Designing a minibinder against a LynD/TruD winged helix-turn-helix-like domain

The chemical problem at this site is one of mixed character. Aromatic and aliphatic side chains lie among acids, amides and lysines, so a binder has to cover greasy surface without stranding the polar groups beside it. Our target is a LynD/TruD winged helix-turn-helix-like domain-containing protein from Microcystis. Every structure and every effect on binding here comes from prediction, with no laboratory measurement.

The target sequence: MFNQLDWNPAYSIETLEPNTVFFLSERESICFQEPLYYRLVRLIDGQRNLDEIIDILQLEFLQNQEINPNNPNSFAVIINYSLAIQKAIFQLYKQGFLLEKKELLPSNLAILCHHLQVSQSQAFERLS

The starting binder, 77 residues long: SDEEVERALAEAREELSPEEREAFEAHLPHFRRYARGILEMLRWFTSDPEERVAILRSYALSGFRRFHRSAARAARQ

The two are predicted to dock like this:
């Protein structure tokens, strides 16, 4: 499904340690207090698919956790974290902050809107 | 639906080695729960049930293989 993920260029993305992410545009400023979003902003670079992103995050998570394969709760921790990562990516995609690289063809207009300091929504209305 | 979940898990199982299948079956209730969570998102993404099953099979395989690698690594200590 997600072969290559990248951020919508209509937004300027700012971070504040430890868990704060801002998506900033002329139309809106949205703040998240989410550890996963903070890590995803730093990890997604237009070169990684969903599986690669999940693999990196899970390796980091397991290095910081005491995981015992003989404990049934360890399996639940691993699989629930994988699901949480996928929900975070899906939500960011659904809200338009995250795109597939093939969808960036419309982003020529988004880049132009940013350059002209015109919202993407306003530009669409004027062009239609 | 539970039908799409069970179909995707059955198809994922067929792509596993015999050793992998044994481990997969031992944790099947967890994979079923995982697959249901993914399916909720896939219903938003596509209305085609065949596409949902194909994607869900891929997620189930990836989820299992991540678990399987982690278990092998921990056993190696």
């Amino acid at each position: 499904m997600f072969n290559q993920l990248d951020w919508n260029p209509a937004y300027s993305i700012e971070t504040l340690e430890p868990n704060t992410v801002f998506f900033l545009s002329e139309r809106e400023s949205i703040c998240f207090q989410e550890p996963l979003y903070y890590r995803l902003v730093r990890l997604i670079d237009g070169q990684r698919n969903l599986d690669e992103i999940i693999d990196i995050l899970q390796l980091e998570f397991l290095q910081n956790q005491e995981i015992n394969p003989n404990n049934p709760n360890s399996f639940a921790v691993i699989i629930n974290y994988s699901l949480a990562i996928q929900k975070a990516i899906f939500q960011l995609y659904k809200q338009g902050f995250l795109l597939e690289k093939k969808e960036l063809l419309p982003s020529n207009l988004a880049i132009l809107c940013h350059h002209l300091q015109v919202s993407q929504s306003q530009a669409f209305e004027r062009l239609s | 639906s539970d039908e799409e979940v069970e179909r995707a898990l059955a198809e994922a199982r067929e792509e596993l080695s015999p050793e992998e299948r044994e481990a997969f079956e031992a944790h099947l209730p967890h994979f079923r729960r995982y697959a249901r969570g993914i399916l909720e998102m896939l219903r938003w993404f596509t209305s085609d049930p065949e596409e949902r099953v194909a994607i869900l099979r891929s997620y189930a395989l990836s989820g299992f293989r991540r678990f399987h690698r982690s278990a092998a690594r921990a056993a190696r200590q």

The binder's second helix runs from the target's Phe75, past Leu83 and Gln86, to Phe90 and Tyr93. Its third helix reaches the target's Leu50, Asp55 and Ile78. Each mutant is built on the working design, the best binder so far, and compared with it.

1. Bearing the A75N swap, the binder is predicted to bind more strongly. Its Ala75, on the third helix, only grazes the target's Pro69, whereas asparagine hydrogen-bonds to the target's Asn70. An amide plausibly suits this polar spot on the loop. The binder's Ser70 also settles against that proline, and we keep the swap.

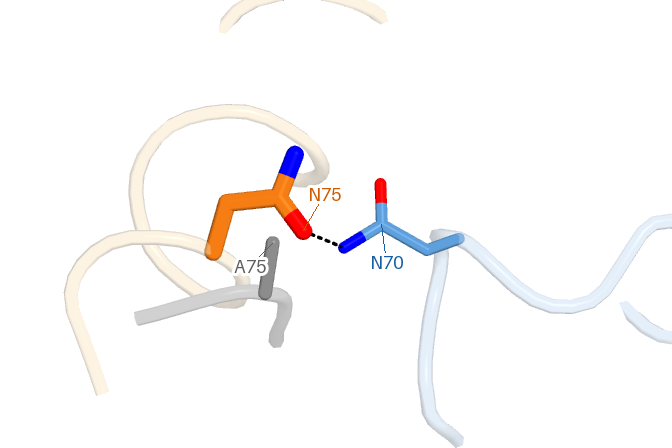
A75N beside the target's Asn70, with the old side chain gray, the new one orange and target residues blue. Here and below, any dashes link polar atoms that lie close in one sampled model; a bond that most other predictions lack is treated as absent in the text.

2. In our computational screen, Y59N+R66M weakens binding drastically, leaving no reliable pose. On the binder's third helix, Tyr59 had touched the target's Met1 and Gln86, while Arg66 formed salt bridges with the target's Asp51 and Asp55. Methionine cannot pair with acids and asparagine has less reach than tyrosine, so either swap could be responsible.

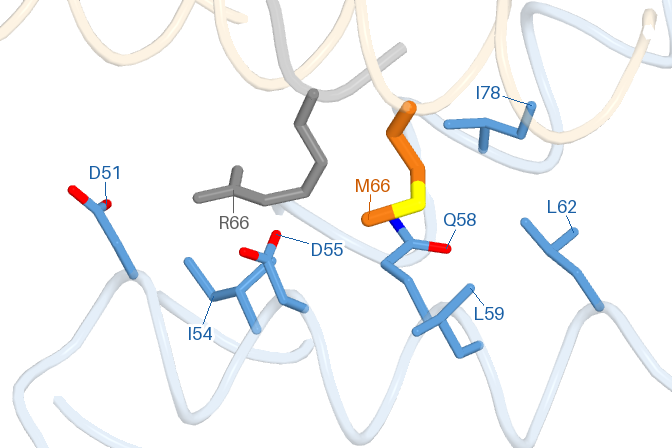
R66M near the target's Asp51, Ile54, Asp55 and Gln58.

3. The binder bearing F31W+Y34L is expected to engage the target far less tightly, and the model cannot place it with confidence. On its second helix, Phe31 had rested on the target's Phe75 and Ile79, and Tyr34 on Ile79, Ser82 and Leu83. Enlarging one ring while removing its neighbor may spoil their joint fit.

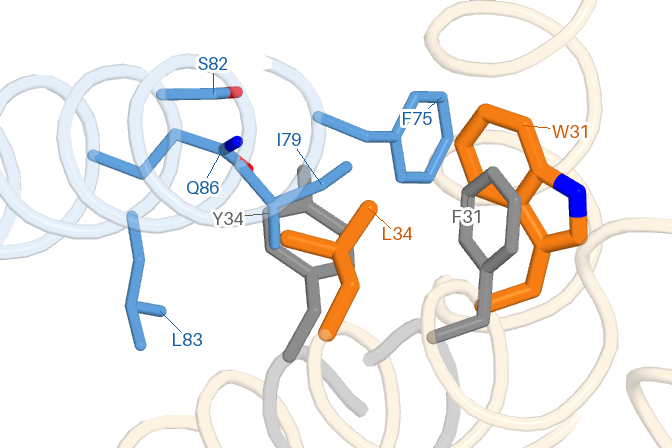
Y34L and F31W facing the target's Phe75, Ile79, Ser82, Leu83 and Gln86.

4. Once N75Q is made, the modelled interaction is undermined. Glutamine leans on the target's Pro69 instead of hydrogen-bonding to Asn70, and the binder's Ser70 loses that proline. The amide is the same, so the extra methylene probably misplaces it. Asparagine stays.

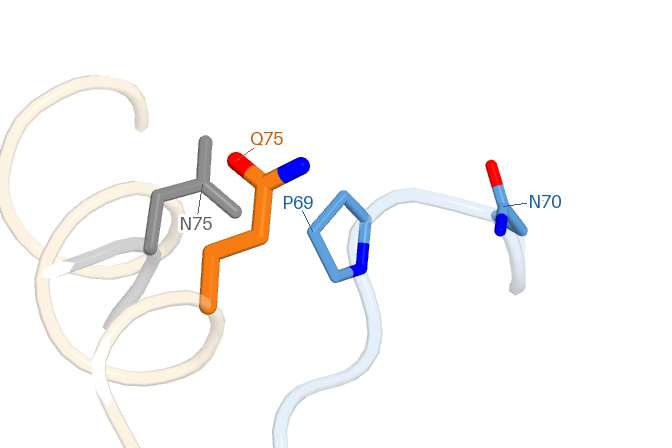
N75Q beside the target's Pro69 and Asn70.

5. By this calculation, M41I+S70L appears to boost binding. On the third helix, leucine gives up serine's contact with the target's Pro69 and reaches Gln58, Leu59 and Ile78. On the second, isoleucine keeps the target's Lys87 and Phe90, trading Gln86 for Met1. Better hydrophobic packing may outweigh the loss of the hydrogen bond from the binder's Asn75, though we cannot divide the credit. Both swaps join the working design.

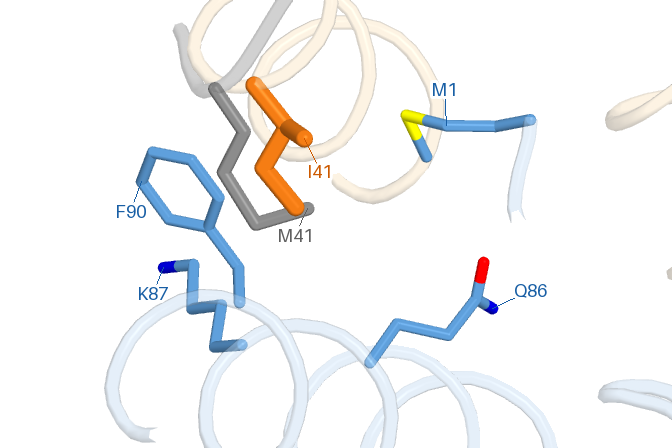
M41I among the target's Met1, Gln86, Lys87 and Phe90.

6. With F31V+Y34M, the binder is predicted to bind much less strongly, with no dependable pose. The rings that met the target's Phe75, Ile79 and Leu83 are both gone, along with the hydroxyl that bonded the binder's Tyr34 to the target's Gln86. Methionine can replace neither that hydroxyl nor a flat ring face, but this pair does not isolate its effect.

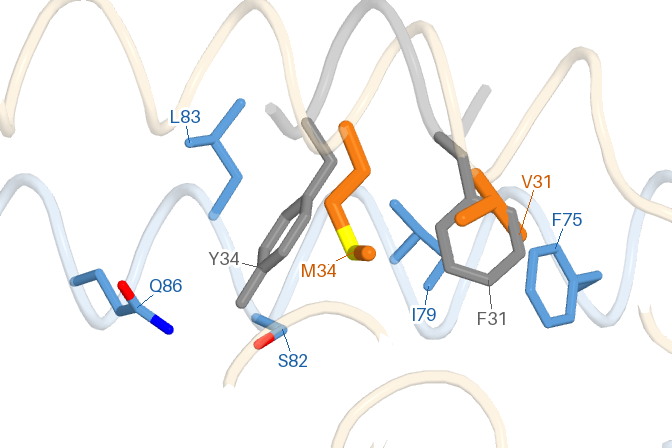
Y34M and F31V opposite the target's Phe75, Ile79, Ser82, Leu83 and Gln86.

7. Our screen predicts that H27E weakens binding severely, and again no trustworthy complex emerges. The binder's His27, on the second helix, had lain against the target's Phe75. A carboxylate is costly to strip of water and is a poor partner for an aromatic face, which may explain the collapse.

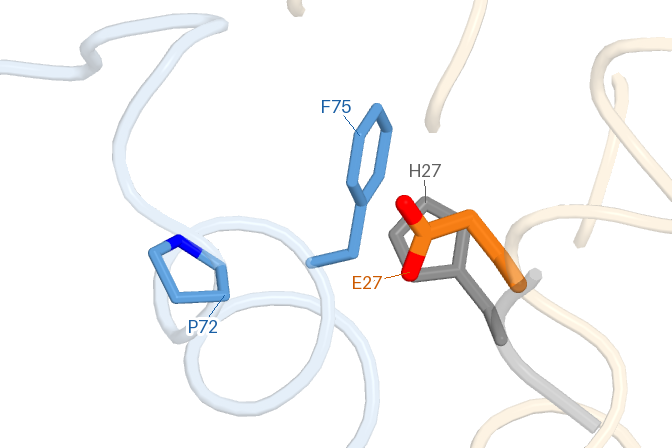
H27E near the target's Pro72 and Phe75.

8. The binder carrying L42F+F67L engages the target far less tightly in the model. On the second helix, phenylalanine touches the target's Met1 just as leucine did. On the third, the new leucine keeps the target's Ile78 but exchanges Phe75 for Ile79. The binder's His30 and Phe31 also let go of the target's Phe75, so the likely trouble is a disrupted cluster around that ring.

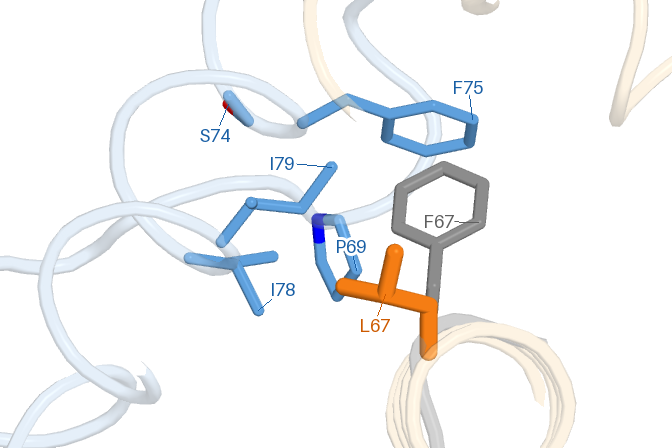
F67L among the target's Phe75, Ile78 and Ile79.

9. Once R33E+Y59R is made, the predicted interaction is strengthened. The binder's position 33, on the second helix, hardly reaches the target's Leu83 before or after. Its Tyr59 had rested on the target's Met1, Leu50 and Gln86. Arginine keeps Leu50, forms a salt bridge with Asp51 and hydrogen-bonds to Gln86, while the binder's Ser62 also bonds to Asp51. The contacts point to arginine, although it is not tested alone. We carry both swaps forward.

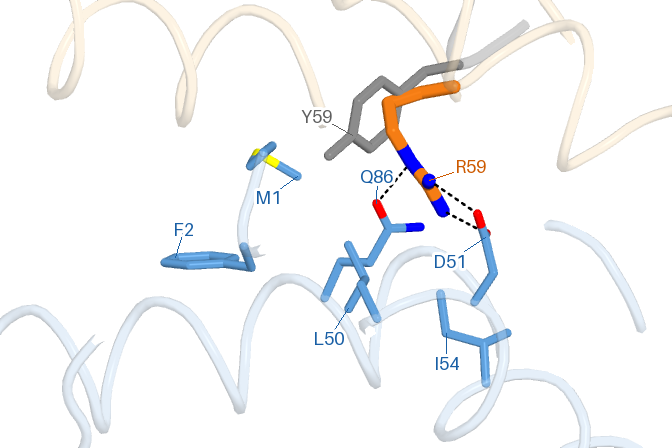
Y59R among the target's Met1, Leu50, Asp51 and Gln86.

10. According to the model, H27Y+I38V compromises binding. Tyrosine keeps histidine's contact with the target's Phe75 and adds Asn70. Valine, further along the second helix, holds the target's Leu83 but loses the Gln86 contact that isoleucine made. Shortening that side chain may loosen the fit, though the larger ring could also be at fault.

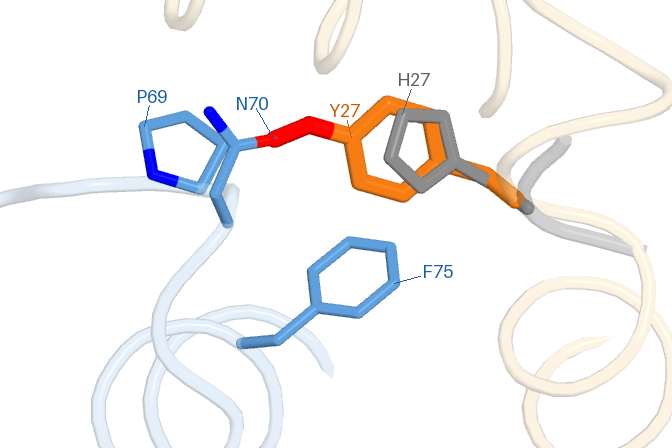
H27Y near the target's Pro69, Asn70 and Phe75, with the old binder laid onto the new pose.

11. Bearing F31V alone, the binder is predicted to bind with about the same strength. Valine still touches the target's Phe75, so a ring seems dispensable here. That casts suspicion on the loss of the binder's Tyr34 in mutant 6, although the background has since changed. With no clear gain, phenylalanine stays.

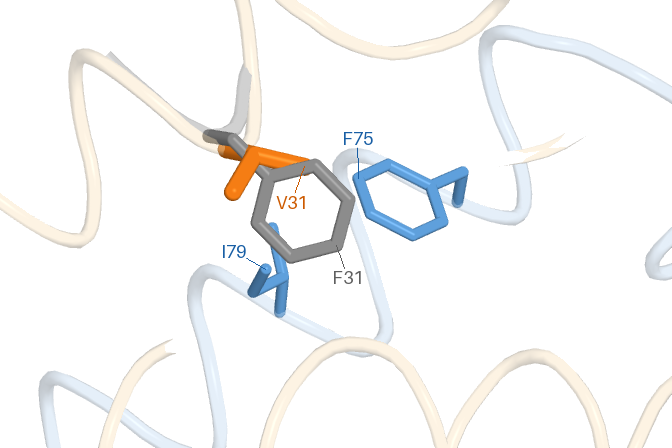
F31V beside the target's Phe75 and Ile79.

12. In the screen, R59M+R73A is predicted to weaken binding. Methionine touches the target's Phe90, abandoning arginine's contacts with Leu50, Asp51 and Gln86. Alanine, further along the third helix, loses the other arginine's hold on the target's Leu59. This fits a preference for a long, positive side chain at binder position 59, but both losses may count.

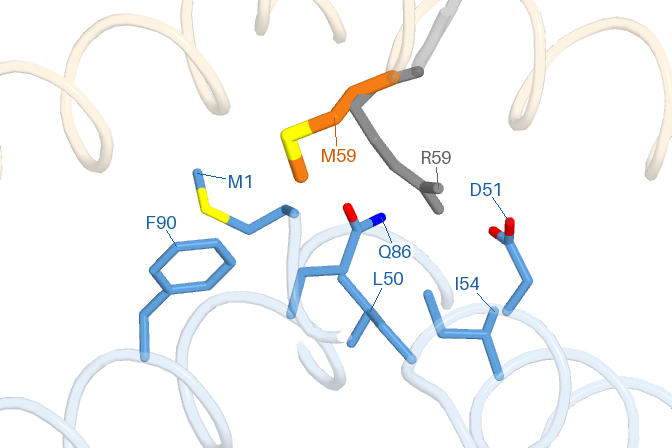
R59M among the target's Leu50, Asp51, Gln86 and Phe90.

13. The binder bearing G63W is expected to hold the target far less tightly. Its Gly63, on the third helix, only brushes the target's Ile79, while tryptophan presses on both Ile79 and Phe75. Yet the binder's Phe31 loses Phe75, and its Arg66 loses the salt bridge to the target's Asp51. Despite new contacts elsewhere, the bulky ring seems to push established partners apart.

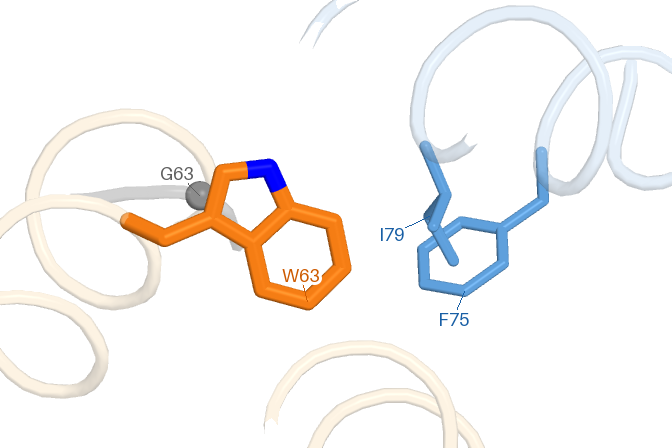
G63W against the target's Phe75 and Ile79.

14. Once L70Y is made, the modelled interaction is essentially preserved. Tyrosine keeps leucine's contacts with the target's Leu59, Leu62 and Ile78, adds Gln58 and hydrogen-bonds to Asp55. The contacts do not explain why this brings no gain. Leucine remains in the working design.

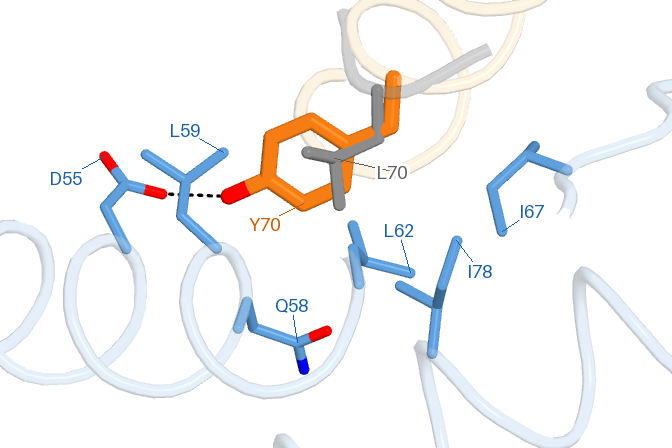
L70Y among the target's Asp55, Gln58, Leu59, Leu62 and Ile78.

15. By our calculation, H27Q+I41R appears to be neutral. Glutamine keeps histidine's contact with the target's Phe75, suggesting that charge, more than the missing ring, was glutamate's problem. Arginine, like isoleucine, touches the target's Phe90 and Lys87, but it loses Gln86 and brings a positive charge near that lysine. The swaps could offset each other, and neither is kept.

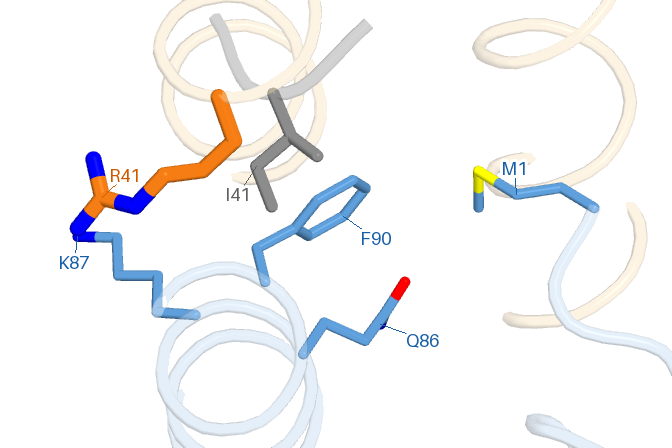
I41R near the target's Gln86, Lys87 and Phe90.

16. With G37N+I55S, the binder's predicted strength is about unchanged. On the second helix, glycine scarcely meets the target's Leu83, whereas asparagine rests on it and hydrogen-bonds to Lys87. On the third, serine gives up isoleucine's faint contact with the target's Met1. An exposed hydrogen bond may gain little over bonding to water, and we keep neither swap.

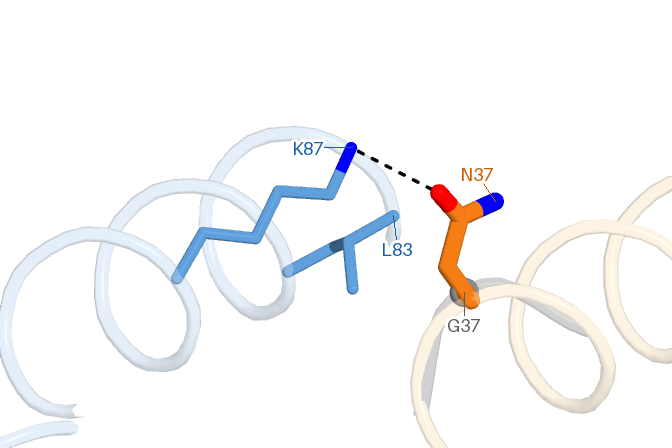
G37N beside the target's Leu83 and Lys87.

The best design overall is mutant 9, which carries R33E+M41I+Y59R+S70L+A75N. It is predicted to bind far better than the starting binder, with a confidently modelled interface.

Its sequence: SDEEVERALAEAREELSPEEREAFEAHLPHFREYARGILEILRWFTSDPEERVAILRSRALSGFRRFHRLAARANRQ

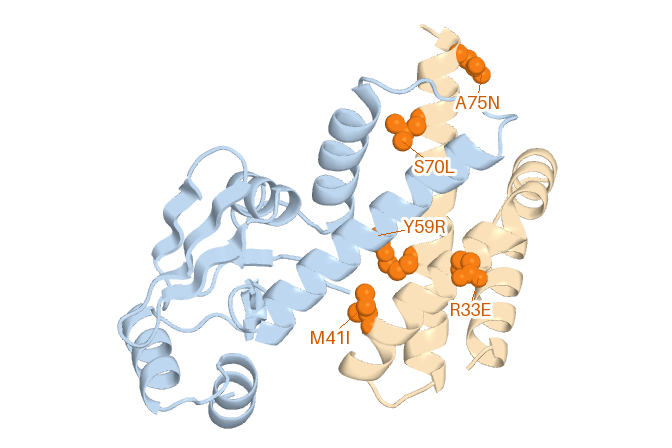
The final complex, with the target pale blue, the binder pale orange and side chains that differ from the start as orange spheres.

So what does this target want? Around its Phe75, the predictions favor uncharged partners: the binder's His27, His30, Phe31 and Phe67, with valine tolerated at 31. Along the second helix, they favor the binder's Tyr34 and Ile38 against the target's Leu83 and Gln86, then its Ile41, Trp44 and Phe45 around the target's Phe90. The last two are never varied, so they are supported by contacts alone.

On the third helix, the predictions favor arginines at binder positions 59 and 66, facing the target's acidic Asp51 and Asp55, and leucine or tyrosine at 70 to cover the target's Leu59, Leu62 and Ile78. The binder's Asn75 helps early, but its hydrogen bond is absent from the final model.

The clearest things to avoid are an acid at binder position 27 and a bulky ring at 63. Replacing the binder's Tyr34, Arg66 or Phe67 also looks risky, although each is changed only as part of a pair. Above all, the predictions favor new contacts that leave the cluster around the target's Phe75 and the salt bridges to its aspartates intact.